Student: One face of this target has a glutamate in a short loop, next to helices rich in leucine. The protein is a TetR family transcriptional regulator C-terminal domain-containing protein from Streptomyces erythrochromogenes, possibly just one domain of it.

The target sequence is: MLDHTVELLQAGVARGELRPGTDCEAAGREILAVMDGLQIQWVLAPASVDMPARLRGFLDRLLRDLSPA

The starting antibody Fv is: VH: QVQLQQPGAELVKPGASVKLSCKASGYTFTDYGMNWVKQRPGQGLEWIGNIMIYNGIINYNEKFKRKATLTVDTSSSTAYMQLSSLTSDDSAVYYCVRSRGFLLAFDYWGQGTLVTVSA VL: DIVMTQAAPSVSVTPGESVSISCRSSKSFPRLFALLTLYWFLQRPGQSPQLLIYRLSERFSGVPDRFSGSGSGTAFTLRISRVEAEDVGVYYCLQTLQLPFTFGAGTKLELK

In silico complex, binder last:
Amino acid sequence: MLDHTVELLQAGVARGELRPGTDCEAAGREILAVMDGLQIQWVLAPASVDMPARLRGFLDRLLRDLSPA
Amino acid sequence: QVQLQQPGAELVKPGASVKLSCKASGYTFTDYGMNWVKQRPGQGLEWIGNIMIYNGIINYNEKFKRKATLTVDTSSSTAYMQLSSLTSDDSAVYYCVRSRGFLLAFDYWGQGTLVTVSA
Amino acid sequence: DIVMTQAAPSVSVTPGESVSISCRSSKSFPRLFALLTLYWFLQRPGQSPQLLIYRLSERFSGVPDRFSGSGSGTAFTLRISRVEAEDVGVYYCLQTLQLPFTFGAGTKLELK
């Protein structure tokens, strides 16, 4: 799971979609940590969290930070 | 406000080359990438490749790697695609299309250039 | 290469009714990356394609809320409610998960 996420981020760097020097392992770990955390919250209280919306908001902020320019 | 200006048509002979232009305005050209897309008359869309202007990385669809060459001129905010060794299979409309990483891609399209390859 | 299959080459719909357009990928999209890499376009007759939906489900600026996108894994759907005459054209899905970027073959929307 981590390796696949890191590979996709590395492909984004190689394609020029993410800034050179992006720490893809660190970003991948953050993504998985947020996913795991949201999953736990959903299991404990399914009606209390909109997982797709929360994950999209996190990814939007993270990828803006990692984008060129 | 964002505009990608392409010539409407190009008539070329088999075996020749043509260099298609895409002049950008209304945004900071060097902050984005430029994609090229082929559409044969009455048919679907094929991605040819892109150039990420902000870092100079060029990605080609392997199918077009020996056909197309992508360049830019940042001083004139113009992207180019050169098509070589033209045949009738190259007759199509060619679009330039702006992108920016994962955030937003393919948001603004040029009107397309109709390339006609005929003797 | 990821093949994007739009099984229906055309759909016919009565104005005011709803329609769904399907797109299926030859490779499963990781859940996270479907949210980033799936797009829908409309090409009206005689026009360039225009962006409708980006990042699986986000409407581009100016796109009416009667357009919505959804999906996961290999199956993706564009839903159009209250279809109007201006919606006539060819709809394409696009994946940007891996190179080369690939479009579906298109689905033509026609009015009955």
């Amino acid at each position: 799971m981590l390796d696949h996420t890191v590979e996709l981020l590395q492909a984004g760097v190689a394609r020029g979609e993410l800034r050179p020097g992006t720490d893809c392992e660190a970003a991948g770990r953050e993504i998985l940590a947020v996913m795991d955390g949201l999953q736990i919250q959903w299991v404990l209280a399914p009606a209390s969290v909109d997982m797709p919306a929360r994950l999209r908001g996190f990814l939007d902020r993270l990828l803006r930070d990692l984008s060129p320019a | 406000q964002v505009q990608l200006q392409q010539p409407g048509a190009e008539l070329v002979k088999p075996g020749a080359s043509v260099k298609l232009s895409c002049k950008a305005s209304g945004y900071t050209f060097t902050d984005y990438g430029m994609n090229w897309v082929k559409q044969r008359p009455g048919q679907g869309l094929e991605w040819i490749g892109n150039i990420m202007i902000y870092n100079g990385i060029i990605n080609y669809n392997e199918k077009f790697k020996r056909k197309a060459t992508l360049t830019v001129d940042t001083s004139s905010s113009t992207a180019y695609m050169q098509l070589s060794s033209l045949t009738s299979d190259d007759s199509a409309v060619y679009y330039c299309v702006r992108s920016r990483g994962f955030l937003l891609a393919f948001d603004y399209w040029g009107q397309g250039t109709l390339v006609t390859v005929s003797a | 290469d990821i093949v994007m299959t739009q099984a229906a080459p055309s759909v016919s719909v009565t104005p005011g009714e709803s329609v769904s357009i399907s797109c299926r990928s030859s490779k499963s999209f990781p859940r996270l990356f479907a949210l980033l890499t799936l797009y829908w376009f409309l090409q009206r007759p005689g026009q360039s394609p225009q962006l409708l939906i980006y990042r699986l489900s986000e409407r581009f600026s100016g796109v009416p809320d009667r357009f919505s996108g959804s999906g996961s894994g290999t199956a993706f759907t564009l839903r159009i409610s209250r279809v109007e005459a201006e919606d006539v054209g060819v709809y394409y899905c696009l994946q940007t998960l891996q190179l080369p970027f690939t479009f579906g073959a298109g689905t033509k929307l026609e009015l009955k």

How should I read what follows?

Tutor: All structures and binding effects here come from computation, so none is an experimental observation. Numbering runs sequentially along each chain. Residues marked heavy or light belong to the antibody, and the rest to the target. Each step is compared with the working design, the best so far. That is initially the starting Fv, which the model cannot place reliably on the target.

Student: What happens with heavy Leu103Gly/light Leu56Asp?

Tutor: Predicted affinity is about the same. The edits remove leucine side chains from CDR-H3 and CDR-L2, but neither version settles into a dependable position, so there are no contacts to compare. The starting Fv remains the working design.

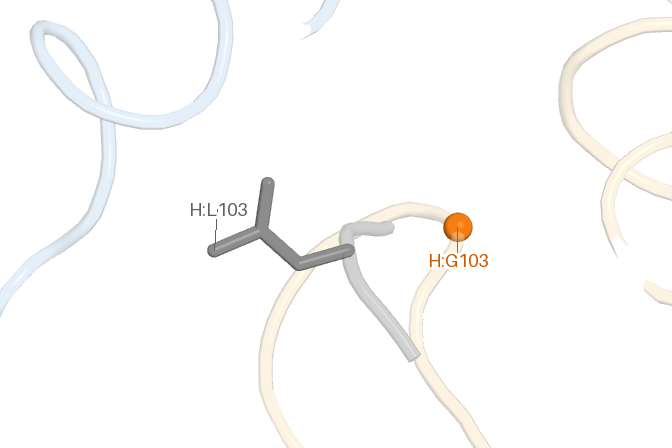
Heavy Leu103Gly, with the old binder laid onto the new pose, has no target residue near enough to draw; close-ups show old side chains in gray, new ones in orange and target residues in blue. In every panel, a dashed line is a polar contact in that particular model; the description keeps to bonds found in a majority of the models.

Student: And heavy Met52Tyr/Gly101His?

Tutor: That variant is predicted to bind worse. It puts rings into CDR-H2 and CDR-H3, one replacing a flexible glycine. With the placement still uncertain, I cannot point to a particular clash.

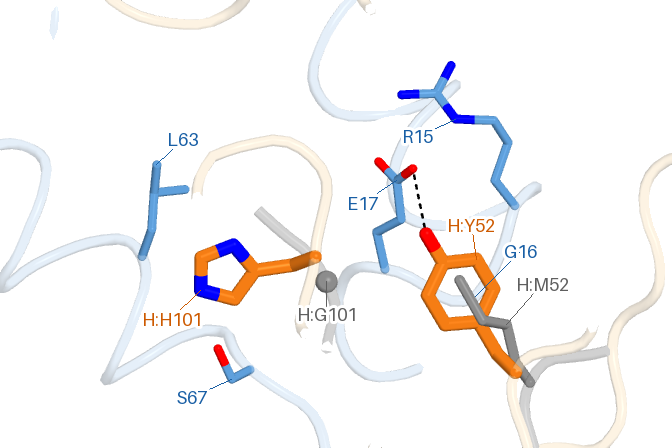
Heavy Met52Tyr/Gly101His is shown with target Arg15, Gly16, Glu17, Leu63 and Ser67.

Student: How about heavy Tyr54Val/light Arg55Leu?

Tutor: The score hardly moves. An aromatic residue in CDR-H2 and a positive one in CDR-L2 both become aliphatic, no clear binding mode emerges, and the edits are dropped.

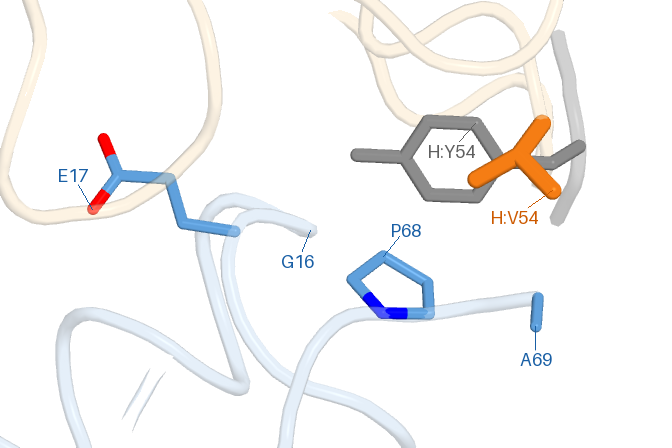
Heavy Tyr54Val is shown with target Gly16, Glu17, Pro68 and Ala69.

Student: What does heavy Asp31Ser/light Arg55Ser do?

Tutor: It leaves predicted binding essentially unchanged. Small serines replace a negative charge in CDR-H1 and a positive one in CDR-L2. As the antibody has no settled position, this says little about either charge.

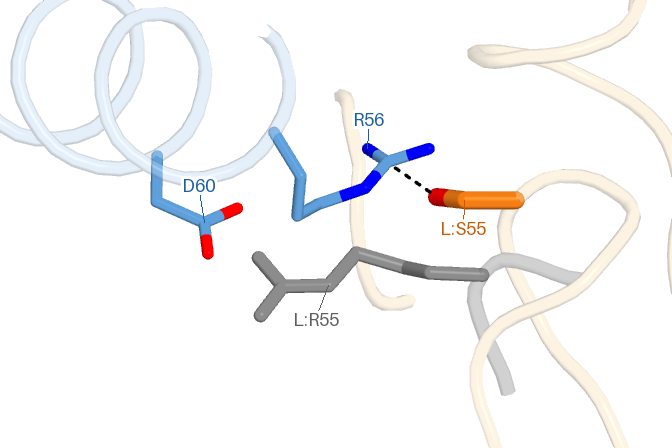
Light Arg55Ser is shown with target Arg56 and Asp60.

Student: Next is heavy Asn55Asp/light Leu35Ser.

Tutor: This pair is expected to reduce affinity. CDR-H2 gains a negative charge and CDR-L1 loses a hydrophobic side chain, but there are no trustworthy contacts to explain the decline.

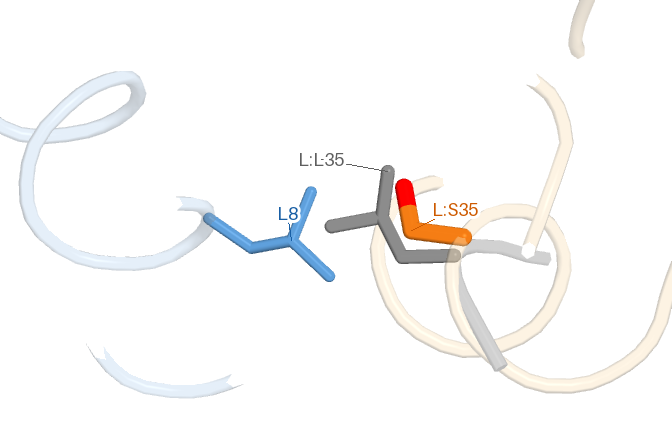
Light Leu35Ser is shown with target Leu8, with the old binder laid onto the new pose.

Student: What about light Arg55His/Phe101Tyr?

Tutor: It is inferior by the score. Histidine is shorter than arginine and mostly uncharged, while tyrosine adds a hydroxyl to CDR-L3. The complex remains poorly defined, leaving the cause open.

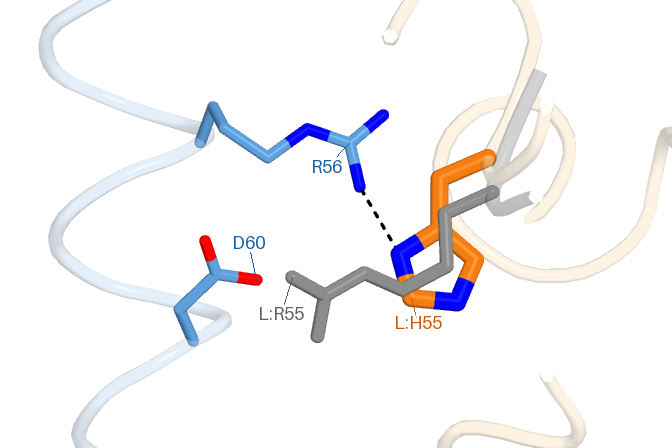
Light Arg55His is shown with target Arg56 and Asp60.

Student: Suppose we take heavy Asp31Leu/Ile57Trp.

Tutor: Predicted affinity is lower. Extra hydrophobic bulk in CDR-H1 and CDR-H2 does not give the antibody a definite place to sit.

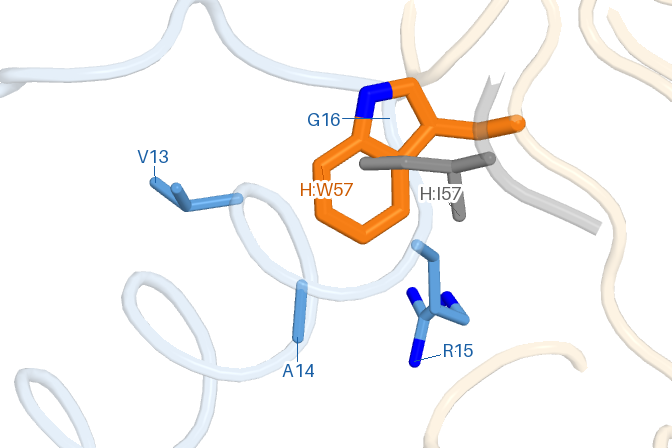
Heavy Ile57Trp is shown with target Val13, Ala14, Arg15 and Gly16.

Student: And heavy Met52Asn/Ile57Asn?

Tutor: Predicted binding is weaker. Two nonpolar CDR-H2 side chains become polar amides, again without a reliable complex to interpret. The working design is still the starting Fv.

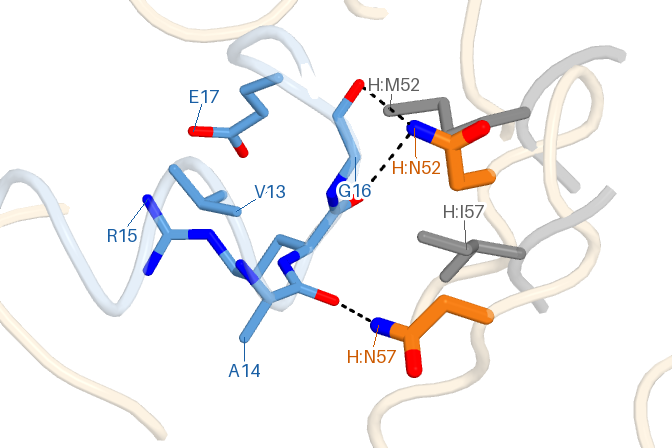
Heavy Met52Asn/Ile57Asn is shown with target Val13, Ala14, Arg15, Gly16 and Glu17.

Student: What comes of heavy Tyr54Asn/Phe102Trp?

Tutor: It is predicted to bind far better, and becomes the working design. The antibody now has a defined position. Heavy Trp102, in CDR-H3, lies against Leu9, Gly12, Glu17, Leu18 and Leu63, and hydrogen-bonds to Glu17. Heavy Asn54 only grazes Pro68 and Ala69 at the target's C-terminal end.

Tryptophan plausibly suits this spot because its broad ring covers leucines while its ring NH can donate a hydrogen bond, which phenylalanine cannot do. Still, the edits arrive together, so the gain belongs to the pair.

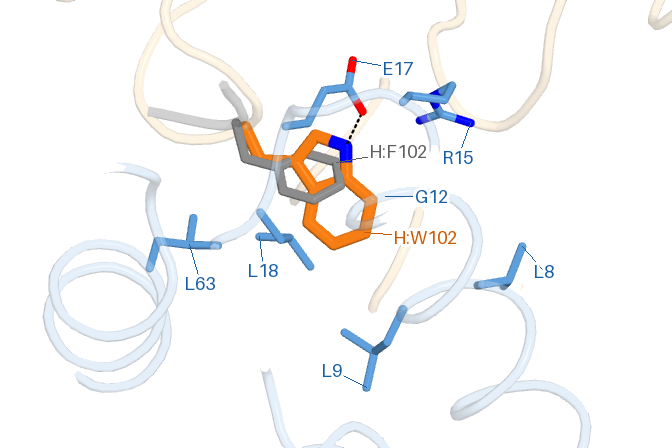
Heavy Phe102Trp is shown with target Leu8, Leu9, Gly12, Arg15, Glu17, Leu18 and Leu63.

Student: From there, what about light Arg55Asp/Leu97Met?

Tutor: Predicted affinity is much lower, and the defined placement is lost. In the working design, light Arg55 forms a salt bridge with Asp60 and rests against Leu63. Light Leu97 contacts Leu8 and makes a backbone hydrogen bond to Arg15.

Aspartate would put like charges together at Asp60, a likely cost, though the methionine may also matter. The earlier edits to light Arg55 had no established salt bridge to lose. We keep both original residues.

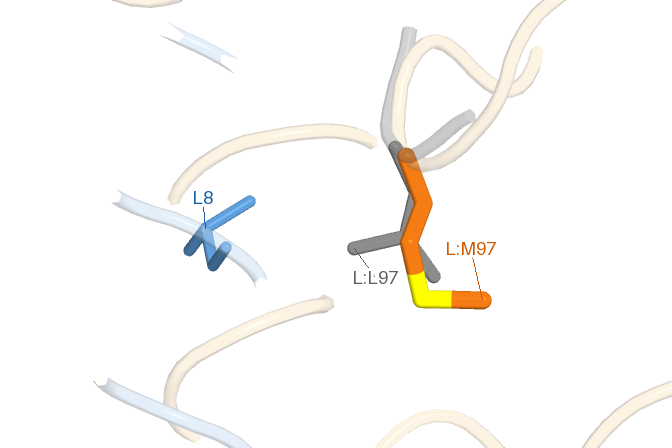
Light Leu97Met is shown with target Leu8.

Student: How does heavy Gly101Asn/light Phe33Tyr fare?

Tutor: It is far inferior by the score, and the model can no longer place it with confidence. Heavy Gly101 only brushes Glu17, while light Phe33, in CDR-L1, sits against Thr5, Leu8 and Leu9. A larger residue beside heavy Trp102 might disturb that loop, or the added hydroxyl might fit poorly against the helix. This step cannot separate the two.

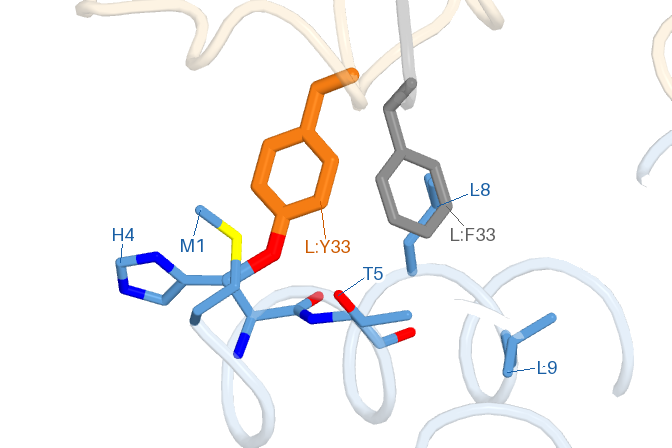
Light Phe33Tyr is shown with target Met1, His4, Thr5, Leu8 and Leu9.

Student: And heavy Arg100Glu/light Leu35Arg?

Tutor: Predicted binding is much weaker, with no dependable placement left. Heavy Arg100 has only a glancing contact with Pro68, but light Leu35 nestles against the target's Leu55 and Leu59. A charge is probably unwelcome among those leucines, although the charge reversal in CDR-H3 could contribute too.

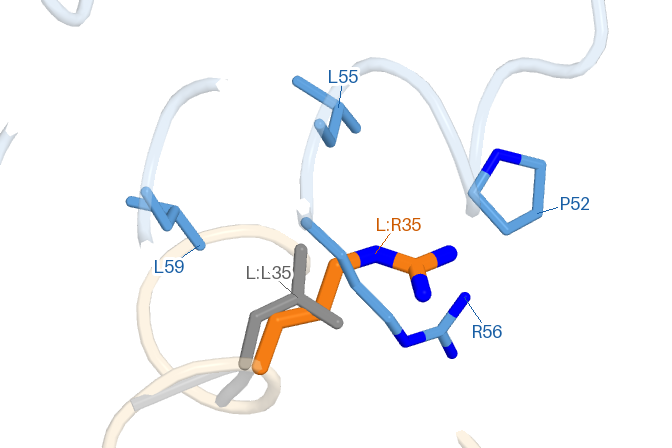
Light Leu35Arg is shown with target Pro52, Leu55, Arg56 and Leu59, with the variant laid onto the earlier design's pose.

Student: What follows from heavy Leu104Ile/light Pro30Ser?

Tutor: The pair is expected to enhance affinity, and both edits join the working design. Heavy position 104 has no consistent target contact before or after, and light Ser30 gives up the proline's contacts with His4 and Leu8.

Other residues take up those partners: heavy Trp102 reaches Leu8, and light Phe33 reaches His4. Meanwhile light Arg31 loses Met35, and light Leu35 and Leu36 both lose Leu59. The loops may be settling differently, but the contacts alone do not explain the gain.

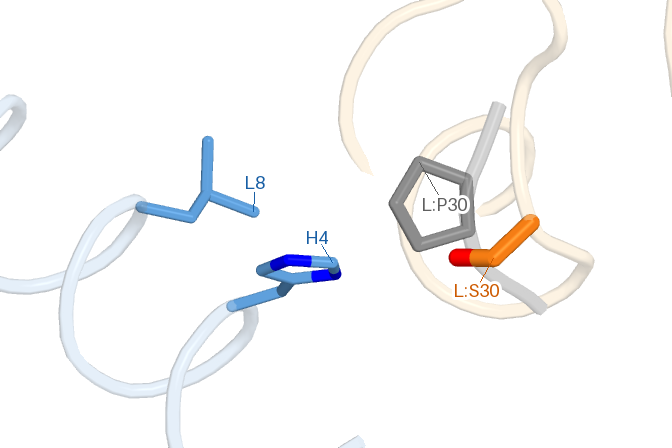
Light Pro30Ser is shown with target His4 and Leu8.

Student: What if heavy Asn54Tyr/Trp102Phe restores those two starting residues?

Tutor: That version is predicted to bind worse. Heavy Asn54 by now hydrogen-bonds to the Pro68 backbone and contacts Ala69. Tyrosine instead bonds to the Gly16 backbone and touches Gly16 and Pro68. Heavy Phe102 keeps Leu8, Gly12, Leu18 and Leu63, but loses Leu9 and Glu17, including the hydrogen bond.

Position 54 thus swaps one bond for another while position 102 simply loses contacts. That suggests the tryptophan matters, without isolating it. The working design keeps heavy Asn54 and Trp102.

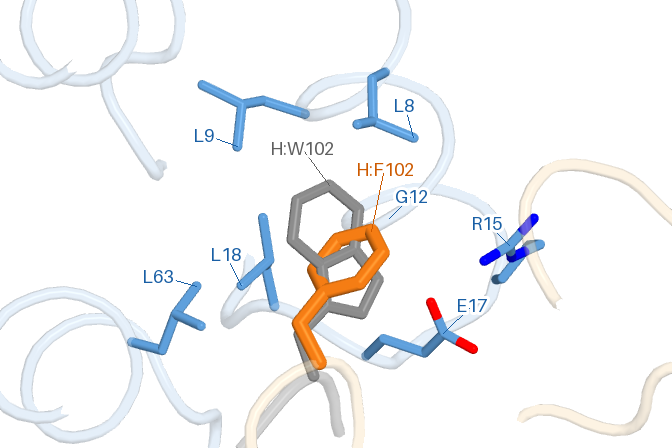
Heavy Trp102Phe is shown with target Leu8, Leu9, Gly12, Arg15, Glu17, Leu18 and Leu63.

Student: How about heavy Gly101Ala/light Phe33Trp?

Tutor: Predicted affinity is lower, so neither edit stays. Heavy Ala101 makes fuller contact with Glu17 than glycine does, but light Trp33 loses His4 while retaining Thr5 and Leu8. Light Thr96 and Leu97 also lose their backbone hydrogen bonds to Arg15. Extra bulk may nudge the loops out of register. These two positions are enlarged together here and in the earlier step, so either could be the sensitive one.

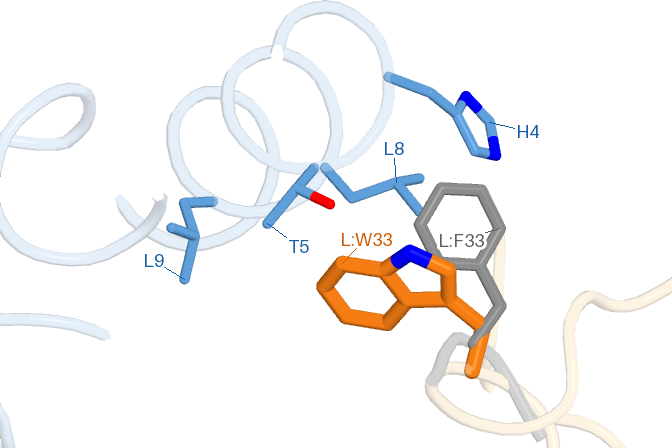
Light Phe33Trp is shown with target His4, Thr5, Leu8 and Leu9.

Student: What does light Ser57Glu/Thr96Lys do?

Tutor: It is superior by the score and becomes the working design. In CDR-L2, light Ser57 has no lasting target contact, whereas glutamate forms a salt bridge with Arg56. In CDR-L3, light Lys96 trades the threonine's backbone hydrogen bond to Arg15 for a salt bridge with Glu17. Heavy Ile57 loses its contact with Gly16.

Both new side chains are longer and meet an opposite charge, which probably outweighs those losses. Their separate shares are unknown.

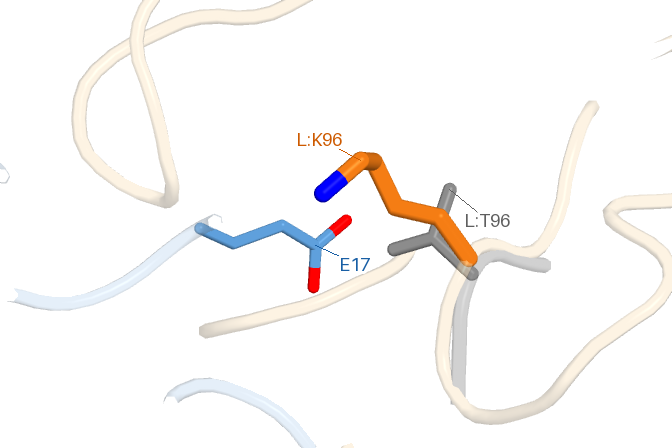
Light Thr96Lys is shown with target Glu17.

Student: And heavy Asp31Asn/Leu103Ala?

Tutor: Predicted binding is about level, so the working design stands. Heavy position 31 contacts Ala69 with or without its charge. Heavy Leu103 lies against Leu63 and Arg64, while alanine keeps Arg64, loses Leu63 and gains a backbone hydrogen bond to Ser67. Those changes may roughly cancel.

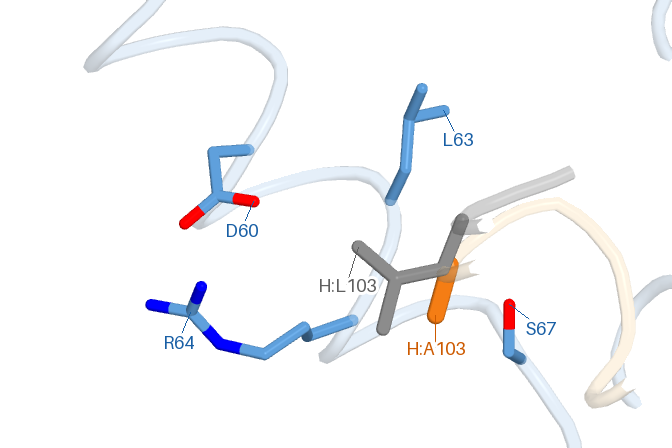
Heavy Leu103Ala is shown with target Asp60, Leu63, Arg64 and Ser67.

Student: Which design is best overall?

Tutor: The one carrying heavy Tyr54Asn/Phe102Trp/Leu104Ile and light Pro30Ser/Ser57Glu/Thr96Lys. It is predicted to bind far better than the starting Fv, though confidence in its interface is only moderate.

Its sequence is: VH: QVQLQQPGAELVKPGASVKLSCKASGYTFTDYGMNWVKQRPGQGLEWIGNIMINNGIINYNEKFKRKATLTVDTSSSTAYMQLSSLTSDDSAVYYCVRSRGWLIAFDYWGQGTLVTVSA VL: DIVMTQAAPSVSVTPGESVSISCRSSKSFSRLFALLTLYWFLQRPGQSPQLLIYRLEERFSGVPDRFSGSGSGTAFTLRISRVEAEDVGVYYCLQKLQLPFTFGAGTKLELK

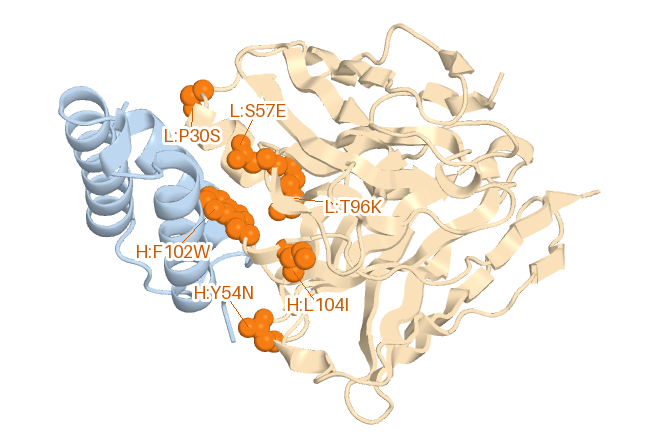
The whole final complex is shown with the target in pale blue, the binder in pale orange and side chains that differ from the start as orange spheres.

Student: So what does this target want from a binder?

Tutor: The predictions favor hydrophobic cover for its leucines, combined with matching charges nearby. Tryptophan at heavy 102 spans Leu8, Leu9, Gly12, Leu18 and Leu63 while hydrogen-bonding to Glu17. CDR-L1 extends the nonpolar surface, with light Leu32 on Ile31 and Met35, light Phe33 on His4, Thr5 and Leu8, light Leu35 on Leu55, and light Leu36 on Leu63.

Among the charges, the favored arrangement is light Arg55 opposite Asp60, light Glu57 and Glu58 opposite Arg56, and light Lys96 opposite Glu17. Heavy Asn54 and Asn59 bond to the backbone at Pro68 and Arg15, and Arg15 is also flanked by heavy Ile57 and light Leu99 and Phe101. Heavy positions 31 and 103 appear more tolerant.

The predictions argue against an acid at light 55, a charged or polar residue at light 35, enlarging heavy 101 and light 33 together, and restoring the starting residues at heavy 54 and 102. Every edit is made as part of a pair, so the preference at any single position remains an inference.